The target is endodeoxyribonuclease RUS.

Target sequence: MAVLIEKPCKSVLLPYPNKDLNPNKRLNPHVKAKVFKAAKNEAYTLAEKAGLKGIQQRKLRLLFSPPDRRRRDLDNMHASMKAALDGIALAIGCDDSEFCPIIIDRAPPVKGGSVLVEFYE

Starting nanobody, numbered sequentially along its chain: QVQLVESGGGLVQAGGSLRLSCAASGFTSSTFYMAWFRRAPGKEREFVAAIVASSGSTFYTDSVKGRFTISRDHAKNTVSLQMNSLRPEDTAVYYCAALTVDPVTNAADYYWGQGTRVTVSA

Predicted starting complex, target first:
Amino acid sequence: MAVLIEKPCKSVLLPYPNKDLNPNKRLNPHVKAKVFKAAKNEAYTLAEKAGLKGIQQRKLRLLFSPPDRRRRDLDNMHASMKAALDGIALAIGCDDSEFCPIIIDRAPPVKGGSVLVEFYE
Amino acid sequence: QVQLVESGGGLVQAGGSLRLSCAASGFTSSTFYMAWFRRAPGKEREFVAAIVASSGSTFYTDSVKGRFTISRDHAKNTVSLQMNSLRPEDTAVYYCAALTVDPVTNAADYYWGQGTRVTVSA
């Protein structure tokens, strides 16, 4: 369940990660690289539009609203976000290794799914 | 500027009922969902219930399922929490929350009310 500790400094809504980014998915390396690059570029663009360039916050919460009620493993959901986090880090002007802590949480399902990325002090 | 104002809190005996309301005003972005959270003394704020604006789908934390009902009046942009069969452990400050998303930038914003106190006596 979603736990809101405090109001975030900034947030951006991302699309739910492409199913081919799930670490359990076996893919041709060239296909996986394409999907990864597309997800990274999309997250970069959305982060820029949301005004994240130059922010100093490195504490994140990833709030997953899945597209349906099927059960999903939090570890795989987080792992599927690697490309998006790389894109966001690039837009901010940092390395994704600087994001710490990363809180993984669930919210109610929404049509098409989404991931809210929140930045905290 | 968006404002959320909670009302309906008070003192009630265990087994009783209360209806909380949250009036939202000043919306310029699309509401993604509205929710109720609560903070009991000495505890972190916890999720209680949410309603998805587009579908009306509702979600509840396990401890309130079957006792609490979240509903939304779209015309008045209000959300309510009907709380039945209240227990002393439901004692908390209840906060209304809204998540909005800018349709152009995808920037998301949270809005919180100031809270309304609910006390459930044994």

Every structure here is a computed model, and every binding outcome is a prediction drawn from such models, not a measurement.

Does the variant with F59L and Y110E represent an improvement in binding to the target? No, the prediction is a regression. In the starting binder, Phe59 of CDR2 rests against the target's Arg69, Pro108 and Pro109. Tyr110 of CDR3 lies against the target's Leu4, Pro8, Leu116 and Glu118, and hydrogen-bonds to that glutamate. The variant cannot be placed reliably, so its contacts are unknown. Losing the rings probably costs buried surface, and the new carboxylate may repel Glu118.

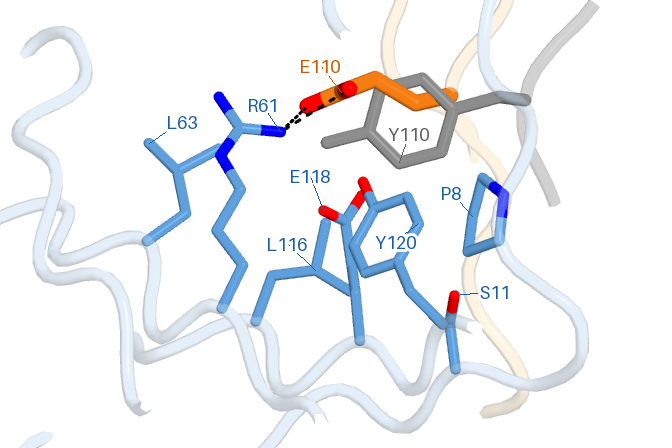
Y110E is shown near target Pro8, Leu116 and Glu118, with the old side chain gray, the new one orange and the target's residues blue. Only one of the repeated predictions is pictured each time, with dashes for its possible hydrogen bonds; the text follows the consensus of the predictions, so the two can differ.

What do S55N and V104E do to affinity for the target? They leave predicted affinity about the same. Binder Ser55 has no steady partner, and Asn55 only grazes target Lys111. Binder position 104 brushes target Lys49 as either valine or glutamate, so the opposite charges yield no salt bridge. Elsewhere, binder Tyr110 loses touch with target Leu116. Neither change is kept.

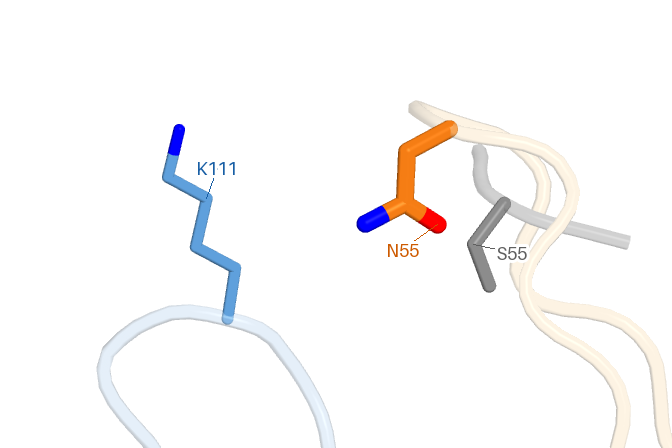
S55N is shown beside target Lys111.

Do Y33H, F59V and Y110N improve complementarity at the interface? No, modelled binding worsens greatly. Binder Tyr33 only skims target Leu63, but Phe59 and Tyr110 cover proline and leucine surfaces on the target. No dependable complex emerges for the variant. Valine and asparagine are plausibly too small to replace those rings, though the histidine may share the blame.

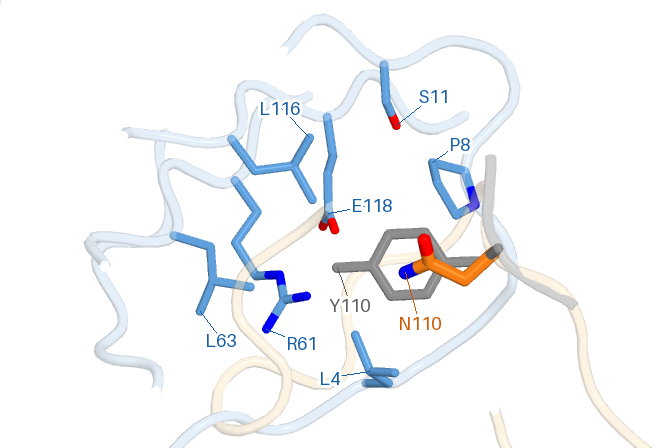
Y110N is overlaid on the earlier design's pose, among target Leu4, Pro8, Leu116 and Glu118.

Is binding better after Y33D, V101L and N106S, or not? It is predicted to be far worse. Binder Val101 leans on target Leu13. Binder Asn106 pairs backbone to backbone with that leucine, also hydrogen-bonds to its main chain through the side chain, and touches target Leu46. The variant's placement is uncertain. Serine may be too short to stand in for the amide, and aspartate at 33 would bring a charge near target Leu63.

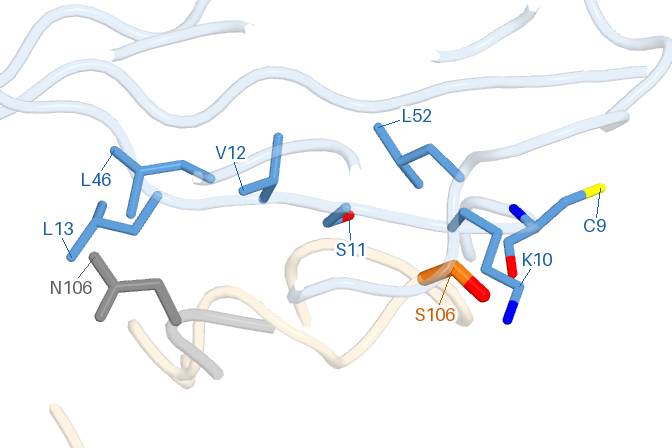
N106S is overlaid on the earlier design's pose, near target Val12, Leu13 and Leu46.

Is the variant with F32M and N106V an improvement? No, it is a computed step backward, with no trustworthy binding geometry. Binder Phe32, in CDR1, originally sits against target Leu13 and Val110, where a flexible methionine may fit less snugly. Valine at 106 keeps its backbone groups but has no side chain capable of hydrogen bonding.

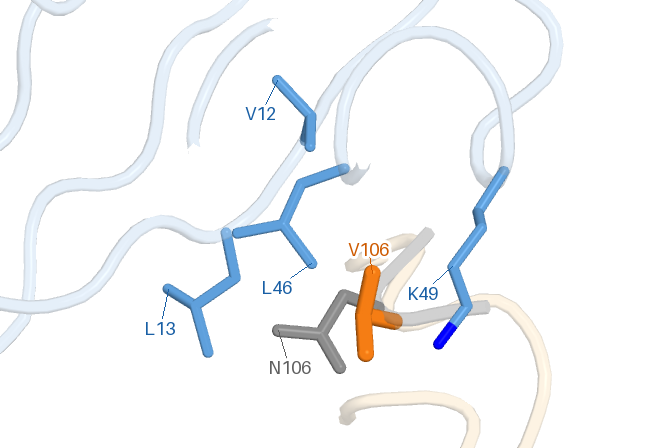
N106V is shown with target Val12, Leu13, Leu46 and Lys49.

What happens to affinity with S55N and D102N? It is expected to stay essentially unchanged. Binder Asn55 lightly touches target Pro109, Val110 and Lys111, where serine has no lasting contact, and binder Val52 gains contact with target Pro108. Binder position 102 has no steady partner, charged or neutral. These additions seem too marginal to matter, and the starting sequence remains the best design so far.

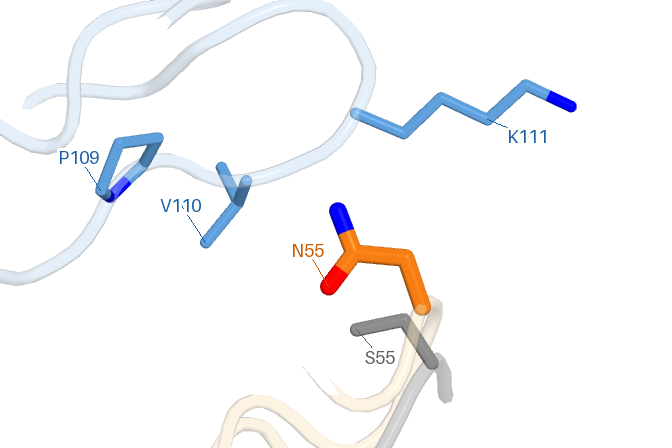
S55N is shown beside target Pro109, Val110 and Lys111.

Do V104K and N106G make the two surfaces fit better? No, predicted binding worsens, and the model settles on no clear arrangement. Glycine removes the amide that holds the backbone of target Leu13 and may loosen CDR3. Lysine at 104 could also be unwelcome beside target Lys49, which the original valine just reaches.

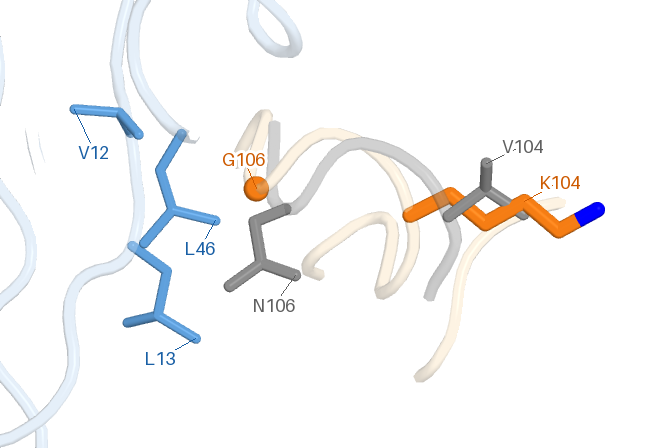
N106G and V104K are shown with target Val12, Leu13 and Leu46.

Is binding better when N106G comes with T31I instead? No, it is again computed to be worse. Binder Thr31 has no stable target contact to lose, and the variant's own contacts cannot be read with confidence. The shared loss of Asn106 is the simplest explanation for both glycine variants, although neither tests it alone.

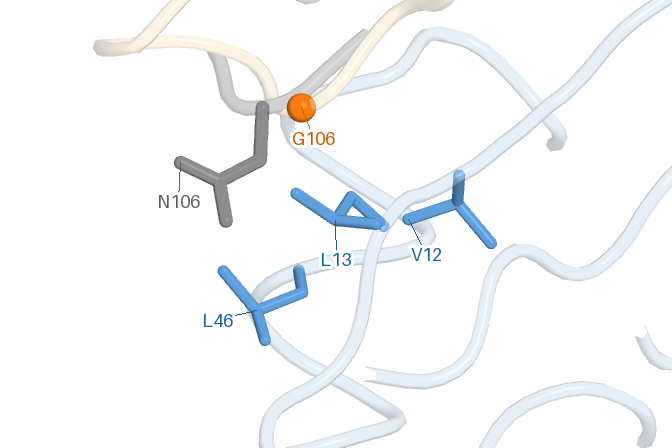
N106G is shown near target Val12, Leu13 and Leu46.

Does the variant with V52W, F59I and N106I represent an advance? No, it is a predicted regression. Binder Val52 nestles against target Val110, where tryptophan may be too bulky. The isoleucines replace the ring beside the target's prolines and the amide beside its Leu13 backbone. Without a reliable model of the complex, these possible costs cannot be separated.

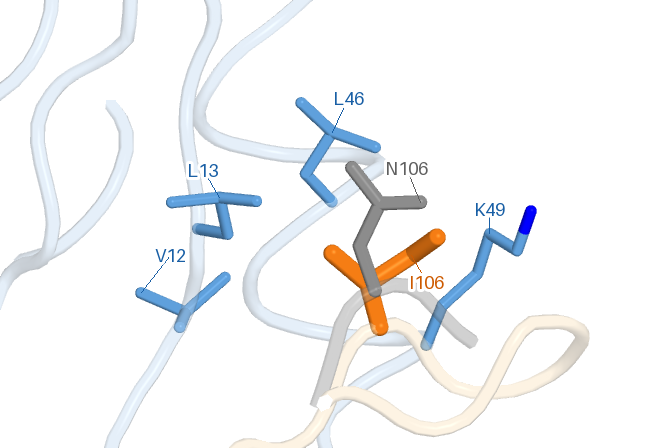
N106I is shown with target Val12, Leu13, Leu46 and Lys49.

What do L99R, V104I and Y110F do to affinity? They lower it in the prediction, leaving the binder's position unresolved. Binder Leu99 meets target Leu116, a nonpolar pairing that arginine would probably disturb. Phenylalanine at 110 keeps the ring but lacks the hydroxyl for bonding to target Glu118. The change at 104 is conservative and peripheral, making it a less likely cause.

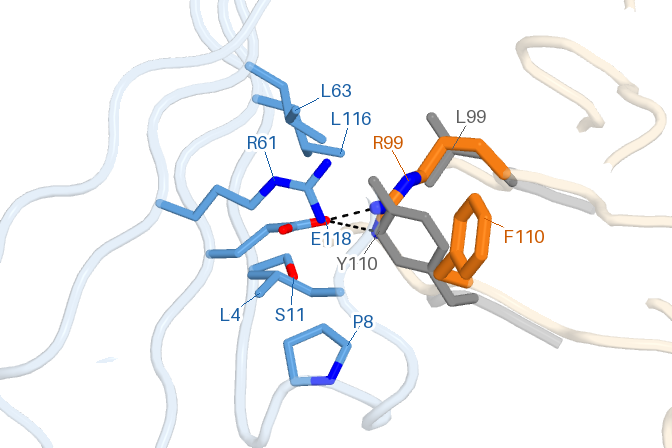
Y110F and L99R are shown among target Leu4, Pro8, Leu116 and Glu118.

Do T105L and N106W improve complementarity with the target? No, computed binding weakens. Binder Thr105 and Asn106 lie against Lys49 and Leu46, respectively, on a target helix. Larger nonpolar side chains could in principle cover more of it, but no convincing fit appears. Tryptophan may crowd a spot where asparagine closely approaches the target's backbone.

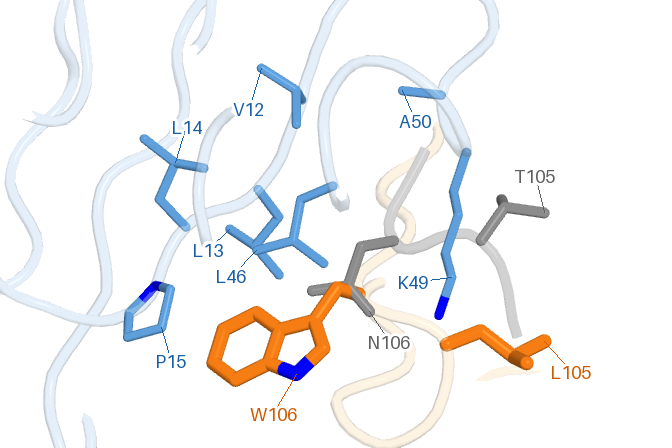
N106W and T105L are shown with target Leu13, Leu46, Lys49 and Ala50.

Is binding better after N106S and A108K, or not? It is modelled as much worse. Binder Ala108 sits against target Ser11 and shares a backbone hydrogen bond with it, extending the pairing that Asn106 makes along the same strand. The variant has no well-defined placement. Such pairing brings the chains close, so a long, charged lysine may be hard to accommodate, on top of the lost amide.

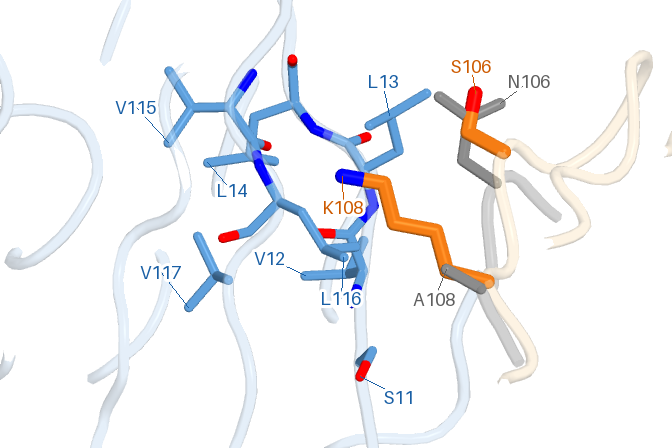
A108K and N106S are overlaid on the earlier design's pose, near target Ser11, Val12, Leu13 and Leu116.

Is the variant combining T105L with N106I an improvement? No, the predicted regression is large. Polar binder residues beside target Lys49 and Leu13 become purely nonpolar, and no credible new contacts can be assigned. Isoleucine could leave the target's backbone partly covered without a hydrogen-bond partner. The contacts do not explain why this pair fares worse than the one with tryptophan.

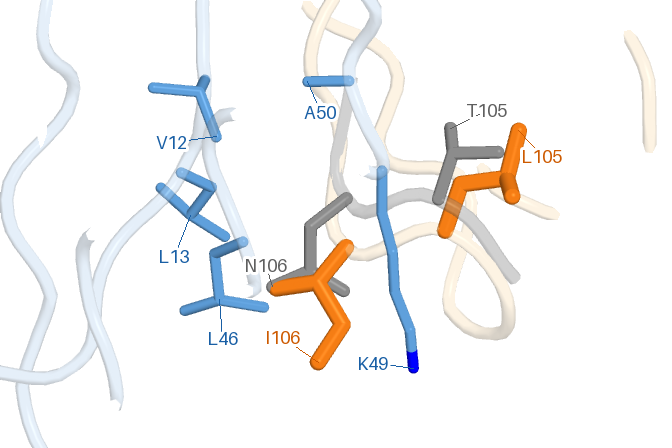
N106I and T105L are overlaid on the earlier design's pose, near target Leu13, Leu46, Lys49 and Ala50.

What do S55N and F59W do to affinity for the target? They raise predicted affinity greatly, and this variant becomes the best design so far. Where binder Phe59 meets target Arg69, Pro108 and Pro109, Trp59 spans target Met1, Ala2, Ala107 and Pro108. Binder Asn55, unlike the serine, hydrogen-bonds to the backbone of target Pro109. The binder also shifts: its framework Arg45 forms a salt bridge with target Glu6, its Val52 trades target Val110 for Pro108, and its Tyr110 leaves target Leu116.

Both earlier variants containing S55N make little difference, which suggests that the larger ring matters, perhaps by bridging the target's N-terminus and its proline-rich loop. Still, the changes may depend on each other, and both are carried forward.

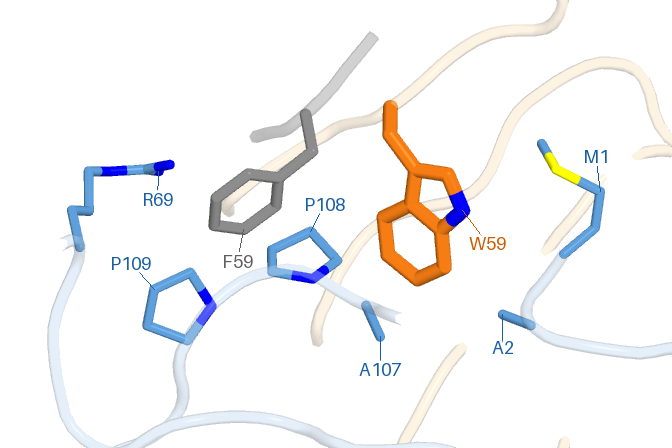
F59W is shown among target Met1, Ala2, Arg69, Ala107, Pro108 and Pro109.

Do L99T, N106F and Y110N improve the fit of this new design? No, expected binding worsens sharply, and the complex is no longer modelled with confidence. Beforehand, binder Leu99 touches target Leu116, binder Asn106 holds the backbone of target Leu13, and binder Tyr110 contacts target Val3 while bonding to Glu118. Trp59 apparently cannot make up for altering so much of CDR3.

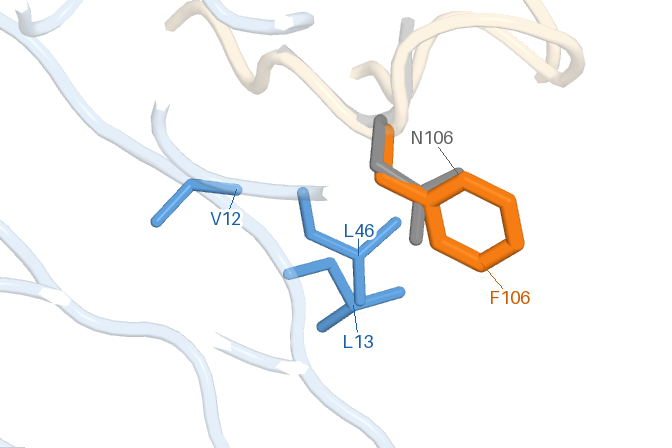
N106F is shown with target Val12, Leu13 and Leu46.

Is binding better after A53W, T100V and V104E, or not? Better, yes, by prediction, and all three changes join the best design so far. Binder positions 53 and 100 have no steady target partner before or after, and 104 still only grazes target Lys49. The contacts do not explain the gain; an effect on the shape of the binder's loops is one possibility.

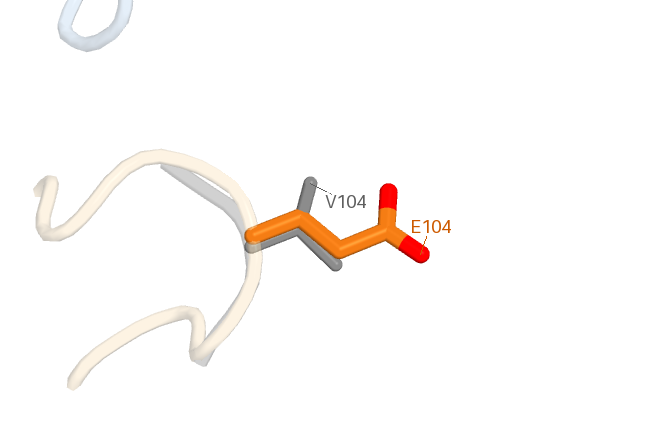
V104E is shown with no target residue close enough to draw.

Does the variant with Y33T, V52I and S57P represent an improvement? No, it is a severe predicted setback, with no reliable pose. In the best design so far, binder Tyr33 skims target Leu63, Leu116 and Glu118, binder Val52 meets target Pro108 and Val110, and binder Ser57 also rests on Pro108. Proline may distort CDR2, isoleucine may crowd it, and threonine cannot reach as far as tyrosine. None is kept.

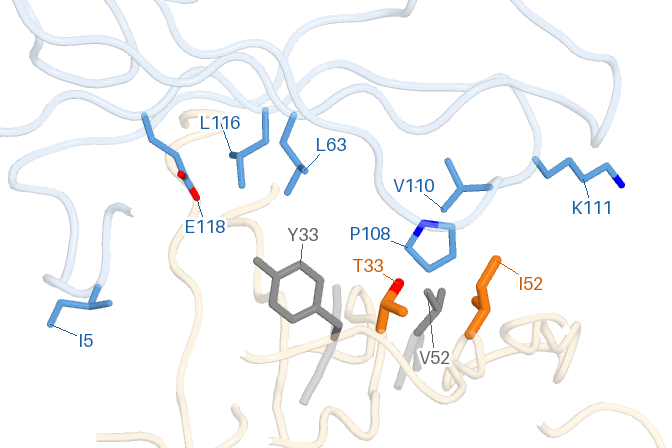
Y33T and V52I are shown among target Leu63, Pro108, Val110, Leu116 and Glu118.

What do T31I and F32Y do to affinity? They raise it in the model, and both are kept. Binder Phe32 lies against target Leu13 and Val110. Tyr32 retains the Leu13 contact, gives up Val110 and hydrogen-bonds to target Ser114. Binder position 31 has no steady contact either way. The added hydroxyl is therefore the likelier source of the gain, though no variant isolates it.

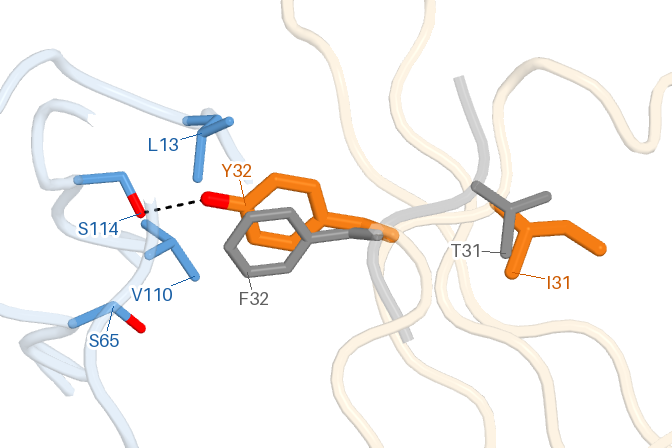
F32Y and T31I are shown with target Leu13, Ser65, Val110 and Ser114.

The best design overall carries T31I, F32Y, A53W, S55N, F59W, T100V and V104E, and is predicted to bind far better than the starting nanobody.

Its sequence: QVQLVESGGGLVQAGGSLRLSCAASGFTSSIYYMAWFRRAPGKEREFVAAIVWSNGSTWYTDSVKGRFTISRDHAKNTVSLQMNSLRPEDTAVYYCAALVVDPETNAADYYWGQGTRVTVSA

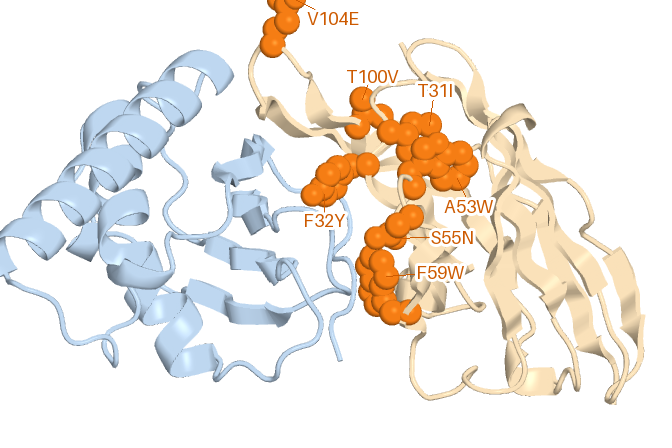
The whole final complex is shown with the target pale blue, the binder pale orange and the side chains that differ from the start as orange spheres.

What, then, does this target want from a binder? The predictions favor a CDR3 that pairs with the target strand at Ser11 and Leu13, using asparagine at binder position 106 and a small alanine at 108. Around these, nonpolar binder Leu99 and Val101 cover target Leu116 and Leu13, binder Thr105 and Ala107 meet the target helix, and binder Tyr110 ends up against target Pro8.

In CDR2, they favor tryptophan at 59, which in the final model also reaches target Leu4 and hydrogen-bonds to the backbone of target Ala2. Compact binder Val52 and Ser57 lie on the target's proline-rich loop, with binder Asn55 bonding to its backbone. In CDR1, they favor tyrosines at 32 and 33, whose rings meet target leucines and which hydrogen-bond to target Ser114 and Ser65, respectively. The binder's framework contributes too: Phe37, Phe47 and Trp112 line the target's N-terminal segment, and positive Arg45 pairs with target Glu6.

The predictions disfavor variants that replace binder Asn106, Tyr33 or Tyr110, put an aliphatic residue at 59, make 99 polar or place lysine at 108. Because every variant combines changes, these warnings are inferences, firmest where a position recurs, as Asn106 does.